# Nanobody edits against a Terriglobus response regulator receiver domain

Target, a response regulator receiver domain-containing protein from Terriglobus: MTRQRILIAEDYVRLAEAFRKLLEPEFEVLGIVSDGRTLLREAMLLRPDLITLDLSMPSFEVNEARRQLAEFAPHTKLLIVTMNEDPEIAASALSGWAHGYVLKKSASSELVHAVREVLAGRQYMTPRLVR

Starting nanobody (VHH): QVQLQESGGGLVQPGGSLRLSCAASGSISFRDLVGWYRQVPGKERELVATITSSGRTFFADSARGRFTISRGNAKNTVYLQMNNLKPEDTAVYYCWSYDRGKFPTETWGQGTQVTVSS

Folding the sequences together gives this model.
Amino acid sequence: MTRQRILIAEDYVRLAEAFRKLLEPEFEVLGIVSDGRTLLREAMLLRPDLITLDLSMPSFEVNEARRQLAEFAPHTKLLIVTMNEDPEIAASALSGWAHGYVLKKSASSELVHAVREVLAGRQYMTPRLVR
Amino acid sequence: QVQLQESGGGLVQPGGSLRLSCAASGSISFRDLVGWYRQVPGKERELVATITSSGRTFFADSARGRFTISRGNAKNTVYLQMNNLKPEDTAVYYCWSYDRGKFPTETWGQGTQVTVSS
Repeated sequence: MTRQRILIAEDYVRLAEAFRKLLEPEFEVLGIVSDGRTLLREAMLLRPDLITLDLSMPSFEVNEARRQLAEFAPHTKLLIVTMNEDPEIAASALSGWAHGYVLKKSASSELVHAVREVLAGRQYMTPRLVR
Repeated sequence: QVQLQESGGGLVQPGGSLRLSCAASGSISFRDLVGWYRQVPGKERELVATITSSGRTFFADSARGRFTISRGNAKNTVYLQMNNLKPEDTAVYYCWSYDRGKFPTETWGQGTQVTVSS
């Protein structure tokens, strides 16, 4: 059985490499993209099973990106990884277009589990945001 | 180095058809993605259709079912067949290619005008 395929979207290089190291033992990490224009093109080419997605990347417009990914990469799961701790923003994203929402400060302990949950078809939210 | 040249634009009545062509200069084939964007004055360019080196196609919702995209035999040409054209399709159409390489690069054509008007 082939490993599920992950694309990392994060413009901070050291953090992106840390995510890669966390995920590579279990998943095939296809690459790291650092801006919104490149993200769509790579998603179409590579057809990842899941993207870990930093909303603060350069050239990233949330509404544009979600529309384009829905149109051009409809099978790819989206796991937001962010510094934004606002529970209303997390809930809005999960109700509309994303499949998971993880805080960057929790990523070292949560990222692998969150990816497993989302790929299994479940939603994931960093626990402290749920309440 | 590589330049893209569009042709086939023009004036057409609603319901009509046009076939746009794009050729890459030199002897290299399109490698990763090639396709078409369009731009209406005052708006940003929007993706219309793409095709991969393996032949997979992707279409914007506005184009799906009316447009088809194909590669030429020499793999340095891409075509956009546009059927059942509507006034909303009026725009400058740009050929575009994307090469992943070590550093992803994009190449743009100069654009060809499509005008759909009675």

The site was a mostly helical patch of the target, with charged Arg41 and Glu42 beside hydrophobic Met44, Leu45 and Phe72. Thr38, Leu46, Glu71 and the loop residue Arg47 completed it. Residues are numbered sequentially along each chain, not by an antibody scheme.

All structures and binding effects here were computed, not measured. Each trial made one edit to the baseline, the best design up to that point.

## Trial 1: Leu33 to Tyr

Changing Leu33 to Tyr in the binder's CDR1 was predicted to impair binding severely. The leucine had rested against target Arg41 and Leu45, whereas the variant could not be placed reliably. A large aromatic ring may not have fitted there.

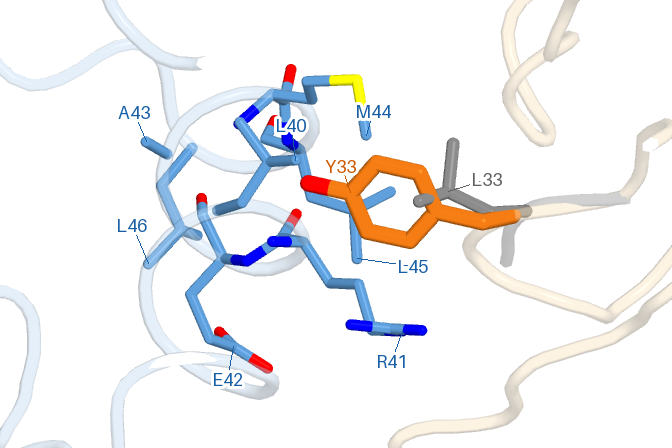
Leu33 (gray) to Tyr (orange), overlaid on the baseline pose, with target residues including Arg41, Met44 and Leu45 in blue. Only one of the repeated predictions is pictured each time, with dashes for its possible hydrogen bonds; some don't hold up in repeat predictions, and the text doesn't count them.

## Trial 2: Leu33 to Glu

Leu33 to Glu gave a large predicted loss, with no dependable binding pose. Glutamate could in principle pair with target Arg41, but it probably put a charge where target Leu45 needed a nonpolar partner.

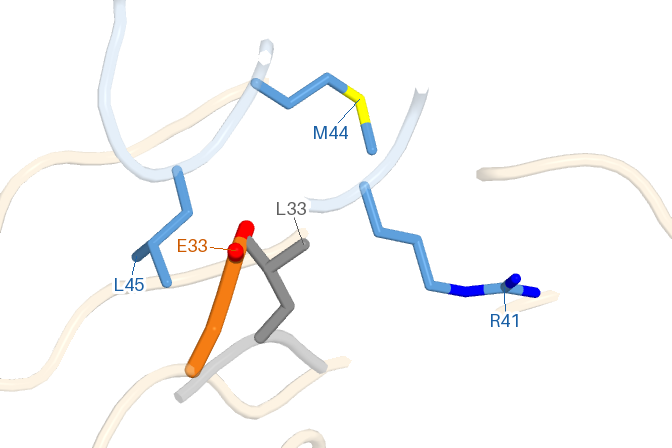
Leu33 to Glu, with target Arg41, Met44 and Leu45.

## Trial 3: Arg100 to Tyr

Replacing Arg100 with Tyr in the binder's CDR3 was predicted to destabilize the complex. The arginine had formed a salt bridge with target Glu42 and touched Leu45. The variant adopted a different pose, with Tyr100 against target Leu15 and Lys104 and hydrogen-bonded to the backbone of Lys104 and Lys105. Losing the charge pair may have released the binder from its original position.

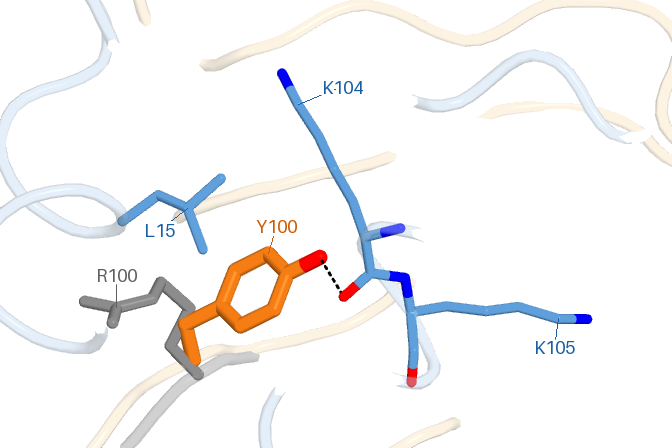
Arg100 to Tyr, with the baseline binder overlaid on the variant's pose beside target Leu15, Lys104 and Lys105.

## Trial 4: Tyr98 to His

With Tyr98 changed to His in CDR3, the nanobody was expected to be a much weaker binder. The tyrosine had lain against target Arg41 and Leu45 while hydrogen-bonding to Glu42. The variant's placement was uncertain; histidine's shorter reach perhaps could not serve both roles.

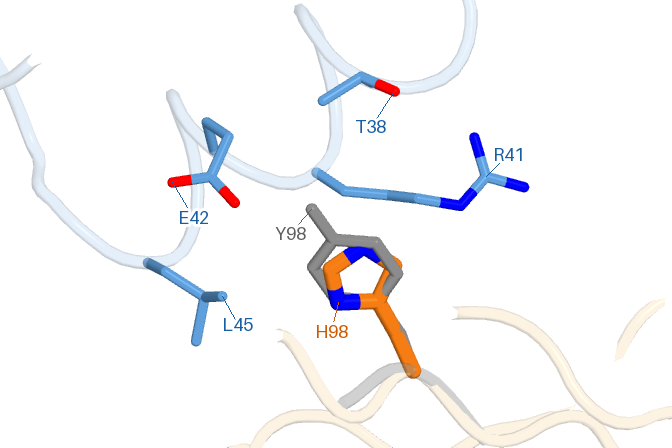
Tyr98 to His on the baseline pose, with target Arg41, Glu42 and Leu45.

## Trial 5: Asp32 to Phe

Asp32 to Phe, in CDR1, was predicted to be very harmful. The aspartate had touched target Leu45, so a hydrophobic replacement was chemically plausible, yet no convincing pose emerged. The ring may have been too bulky.

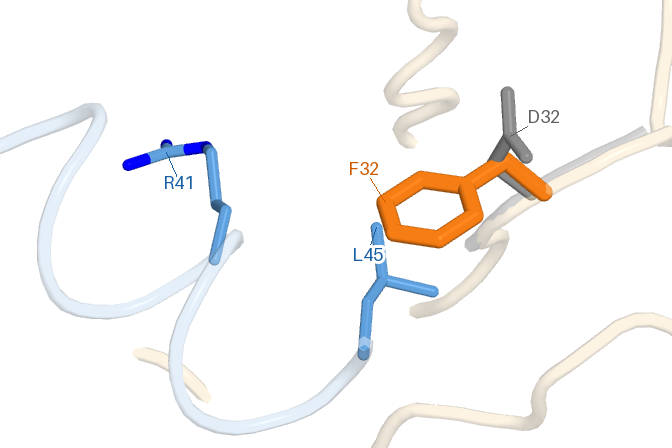
Asp32 to Phe on the baseline pose, with target Arg41 and Leu45.

## Trial 6: Tyr98 to Phe

Tyr98 to Phe brought a predicted loss, though a smaller one than histidine had, and left the pose uncertain. The edit removed only the hydroxyl, suggesting that the hydrogen bond to target Glu42 mattered in addition to the ring's contact with Arg41 and Leu45.

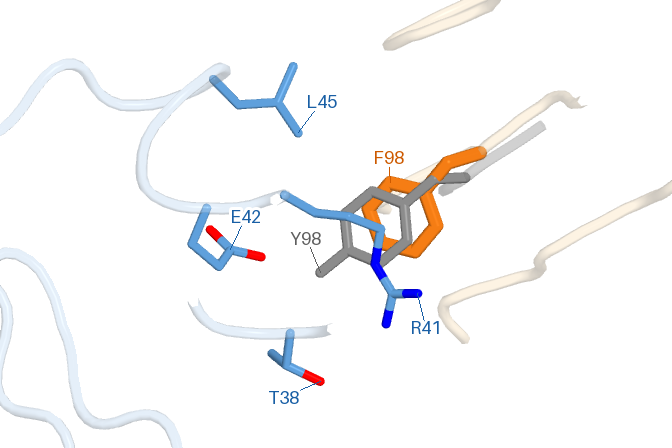
Tyr98 to Phe, with target Thr38, Arg41, Glu42 and Leu45.

## Trial 7: Tyr98 to Glu

Changing Tyr98 to Glu was predicted to destabilize the complex greatly, and no reliable arrangement was found. The ring that had covered target Arg41 and Leu45 was gone, and the new carboxylate would probably have repelled Glu42.

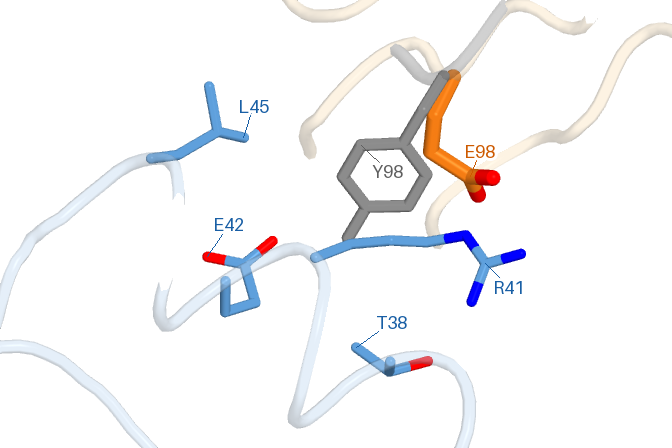
Tyr98 to Glu on the baseline pose, with target Arg41, Glu42 and Leu45.

## Trial 8: Leu33 to Gly

A large predicted loss followed the edit of Leu33 to Gly. The binder had no well-defined position on the target. Removing the side chain presumably left a gap beside target Arg41 and Leu45, and may also have loosened CDR1.

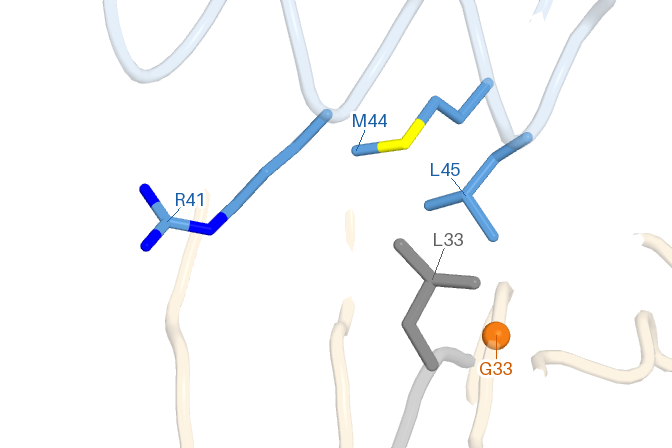
Leu33 to Gly, with target Arg41, Met44 and Leu45.

## Trial 9: Tyr98 to Trp

Tyr98 to Trp was predicted to impair binding sharply, leaving no trustworthy pose. Tryptophan is aromatic and can donate a hydrogen bond, but its wider ring and differently placed donor probably could not reproduce tyrosine's fit against target Arg41, Glu42 and Leu45.

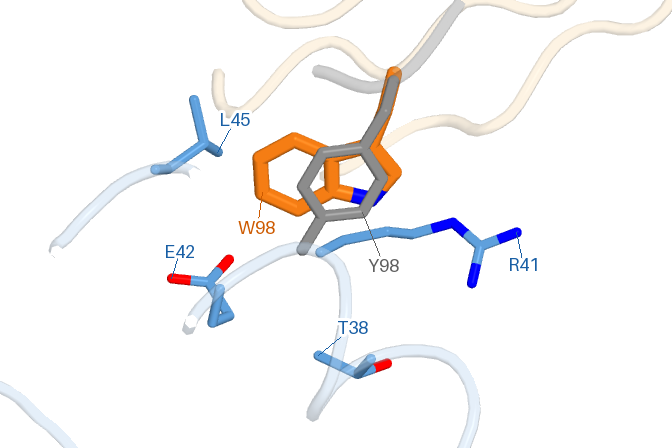
Tyr98 to Trp on the baseline pose, with target Arg41, Glu42 and Leu45.

## Trial 10: Arg100 to Ser

Arg100 to Ser was expected to make a far weaker binder. The variant could not be docked with confidence. Serine lacked both the charge that had paired with target Glu42 and the length that had reached Leu45. Together with trial 3, this pointed to a need for a long, positive side chain.

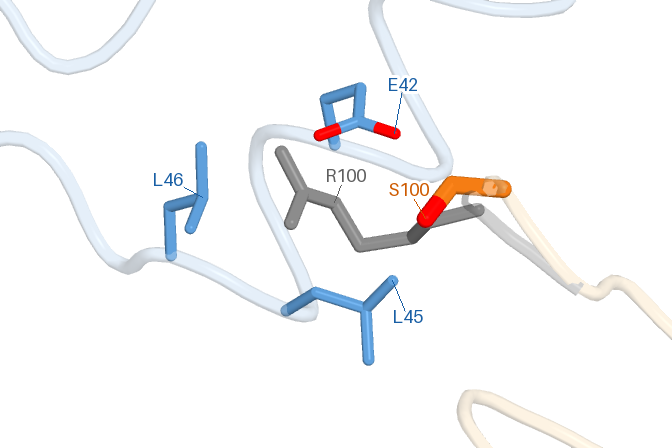
Arg100 to Ser on the baseline pose, with target Glu42, Leu45 and Leu46.

## Trial 11: Asp32 to Gln

Asp32 to Gln was predicted to be harmless, with no clear gain, and the baseline kept aspartate. Glutamine touched target Leu45 just as aspartate had, so a negative charge appeared unnecessary here.

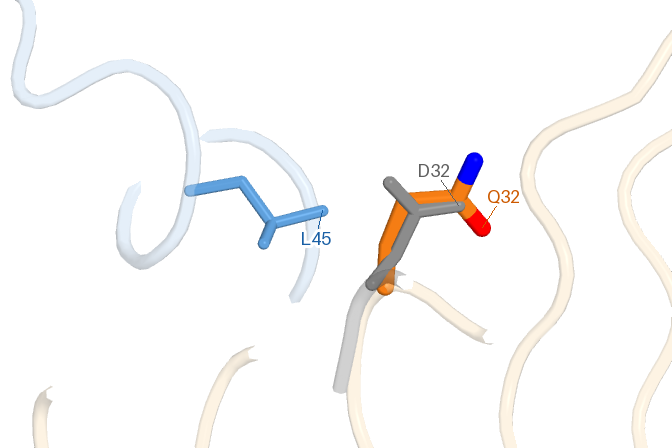
Asp32 to Gln, with target Leu45.

## Trial 12: Glu106 to Asp

Changing Glu106 to Asp in CDR3 was predicted to improve binding, and the variant became the baseline. Both acids formed a salt bridge with target Arg41, so the contacts alone did not explain the difference. The shorter side chain may have held the charge pair with less flexibility.

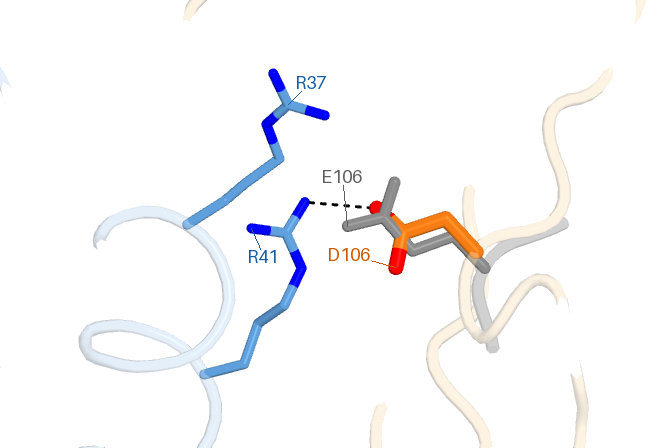
Glu106 to Asp, with target Arg37 and Arg41.

## Trial 13: Phe58 to Ile

Phe58 to Ile, in CDR2, was predicted to stabilize the complex and was carried forward alongside Asp106. Isoleucine kept the phenylalanine's contacts with target Met44 and Phe72, while binder Tyr98 lost touch with target Leu45. These contacts offered no obvious reason for the gain, though a smaller aliphatic group may have sat more comfortably on the hydrophobic patch.

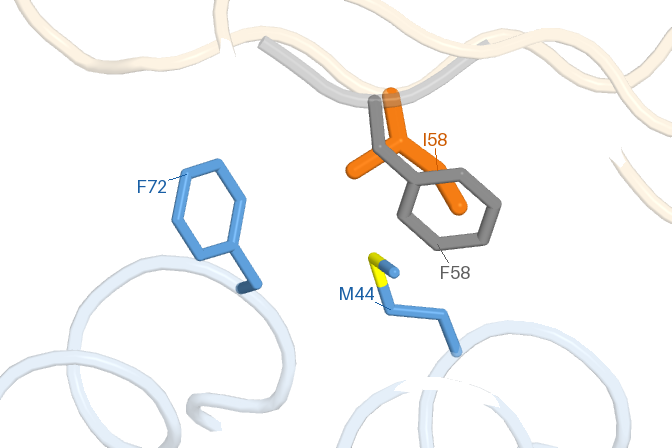
Phe58 to Ile, with target Met44 and Phe72.

## Trial 14: Leu33 to Phe

Leu33 to Phe was predicted to be very harmful. Leucine's contacts with target Arg41 and Leu45 gave way to an unresolved pose. Since phenylalanine is also nonpolar, this position seemed to require leucine's size and shape as well as its hydrophobicity.

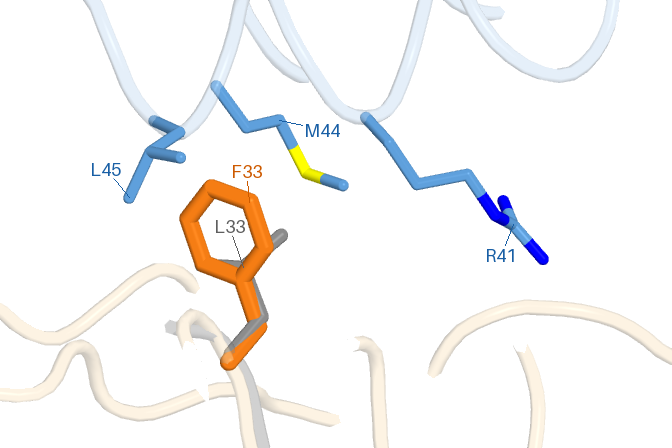
Leu33 to Phe on the baseline pose, with target Arg41, Met44 and Leu45.

## Trial 15: Asp32 to Thr

Replacing Asp32 with Thr produced a large predicted loss and no credible pose. The original contact with target Leu45 did not explain this, and glutamine had shown on an earlier baseline that the charge could go. Threonine's branching next to the backbone may have disturbed CDR1.

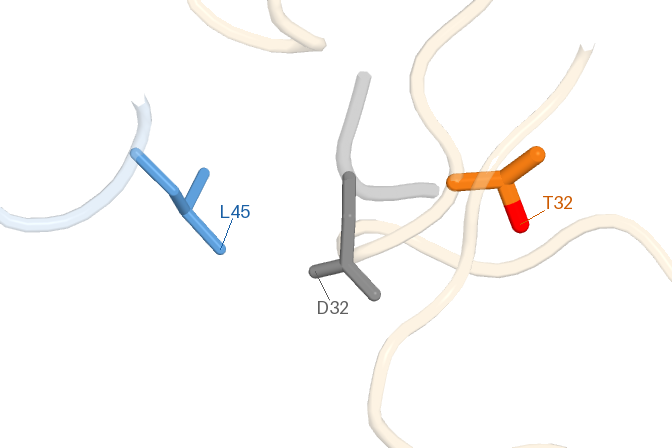
Asp32 to Thr on the baseline pose, with target Leu45.

## Trial 16: Tyr98 to Thr

Tyr98 to Thr was predicted to destabilize the complex severely. In this baseline, the tyrosine lay against target Arg41 and Glu42 and still hydrogen-bonded to Glu42. The variant had no settled pose; threonine's hydroxyl was probably too close to the backbone to substitute.

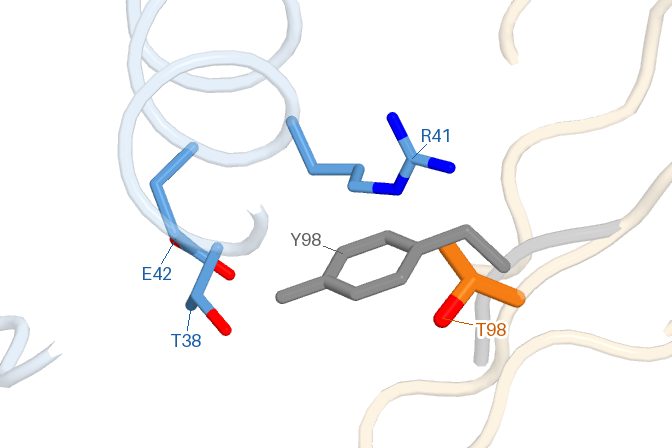
Tyr98 to Thr on the baseline pose, with target Thr38, Arg41 and Glu42.

## Trial 17: Tyr98 to Gln

With Tyr98 changed to Gln, a much weaker binder was expected, and its placement was unreliable. Glutamine could in principle donate a hydrogen bond to target Glu42, but it offered no rigid ring to lie against Arg41.

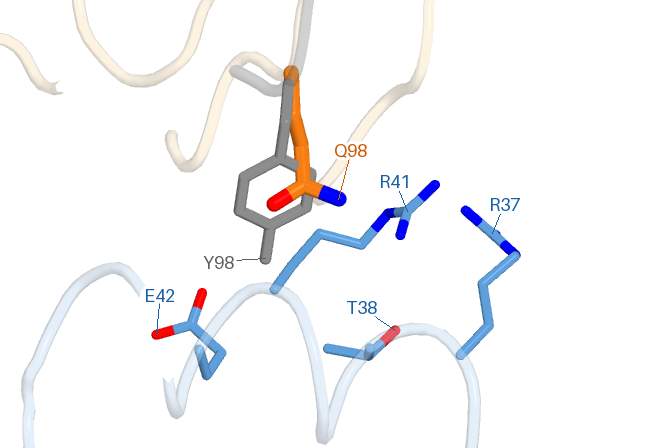
Tyr98 to Gln on the baseline pose, with target Thr38, Arg41 and Glu42.

## Trial 18: Thr50 to Trp

Thr50 to Trp, in CDR2, was predicted to impair binding greatly. The threonine had touched target Met44 in the baseline, while the variant yielded no dependable complex. The large indole probably crowded that contact.

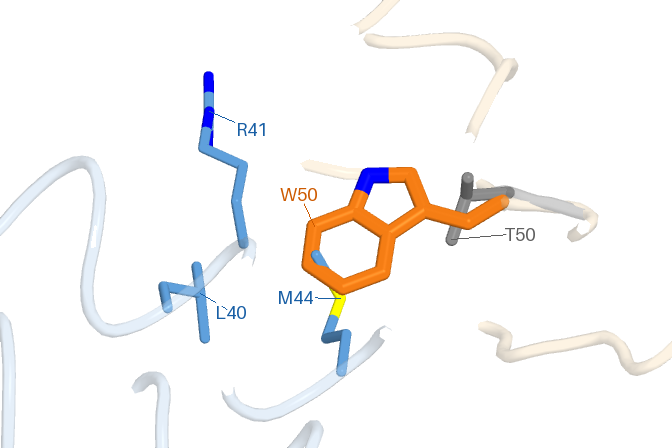
Thr50 to Trp on the baseline pose, with target Leu40, Arg41 and Met44.

## Final design

The best design came from trial 13 and carried Glu106 to Asp and Phe58 to Ile. It was expected to be a much stronger binder than the starting nanobody, although its modelled interface was only moderately confident.

Final sequence: QVQLQESGGGLVQPGGSLRLSCAASGSISFRDLVGWYRQVPGKERELVATITSSGRTIFADSARGRFTISRGNAKNTVYLQMNNLKPEDTAVYYCWSYDRGKFPTDTWGQGTQVTVSS

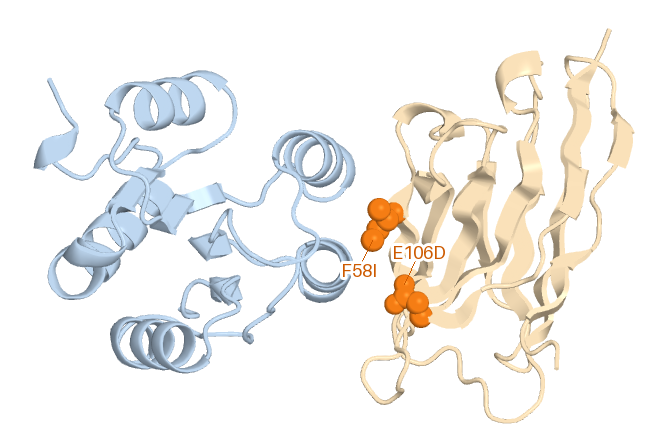
The final complex, with the target in pale blue, the binder in pale orange and the edited side chains, Ile58 and Asp106, as orange spheres.

## What the predictions favored

At target Arg41 and Glu42, the predictions favored complementary charges: a short acid at binder position 106 and arginine at 100. They also favored tyrosine at binder position 98, apparently for both its ring and its hydroxyl. All six replacements there were predicted losses, phenylalanine least so.

The target's hydrophobic surface favored medium-sized aliphatic side chains, with binder Leu33 against target Arg41 and Leu45, and binder Ile58 against target Met44 and Phe72. Binder position 32 accepted aspartate or glutamine beside target Leu45.

Other binder contacts were present but untested. Tyr37 and Trp96 met target Arg41, Leu47 met target Met44 and Phe72, and Ala60 touched target Phe72. Binder Arg56 hydrogen-bonded to the backbone of target Met44 and Leu45, and binder Asp61 made a backbone hydrogen bond with target Glu71, each despite a nearby like charge.

The predictions argued against aromatic bulk at binder positions 32, 33 and 50, threonine at 32, an acid or glycine at 33, and giving up either Tyr98 or Arg100, the binder's partners for target Glu42.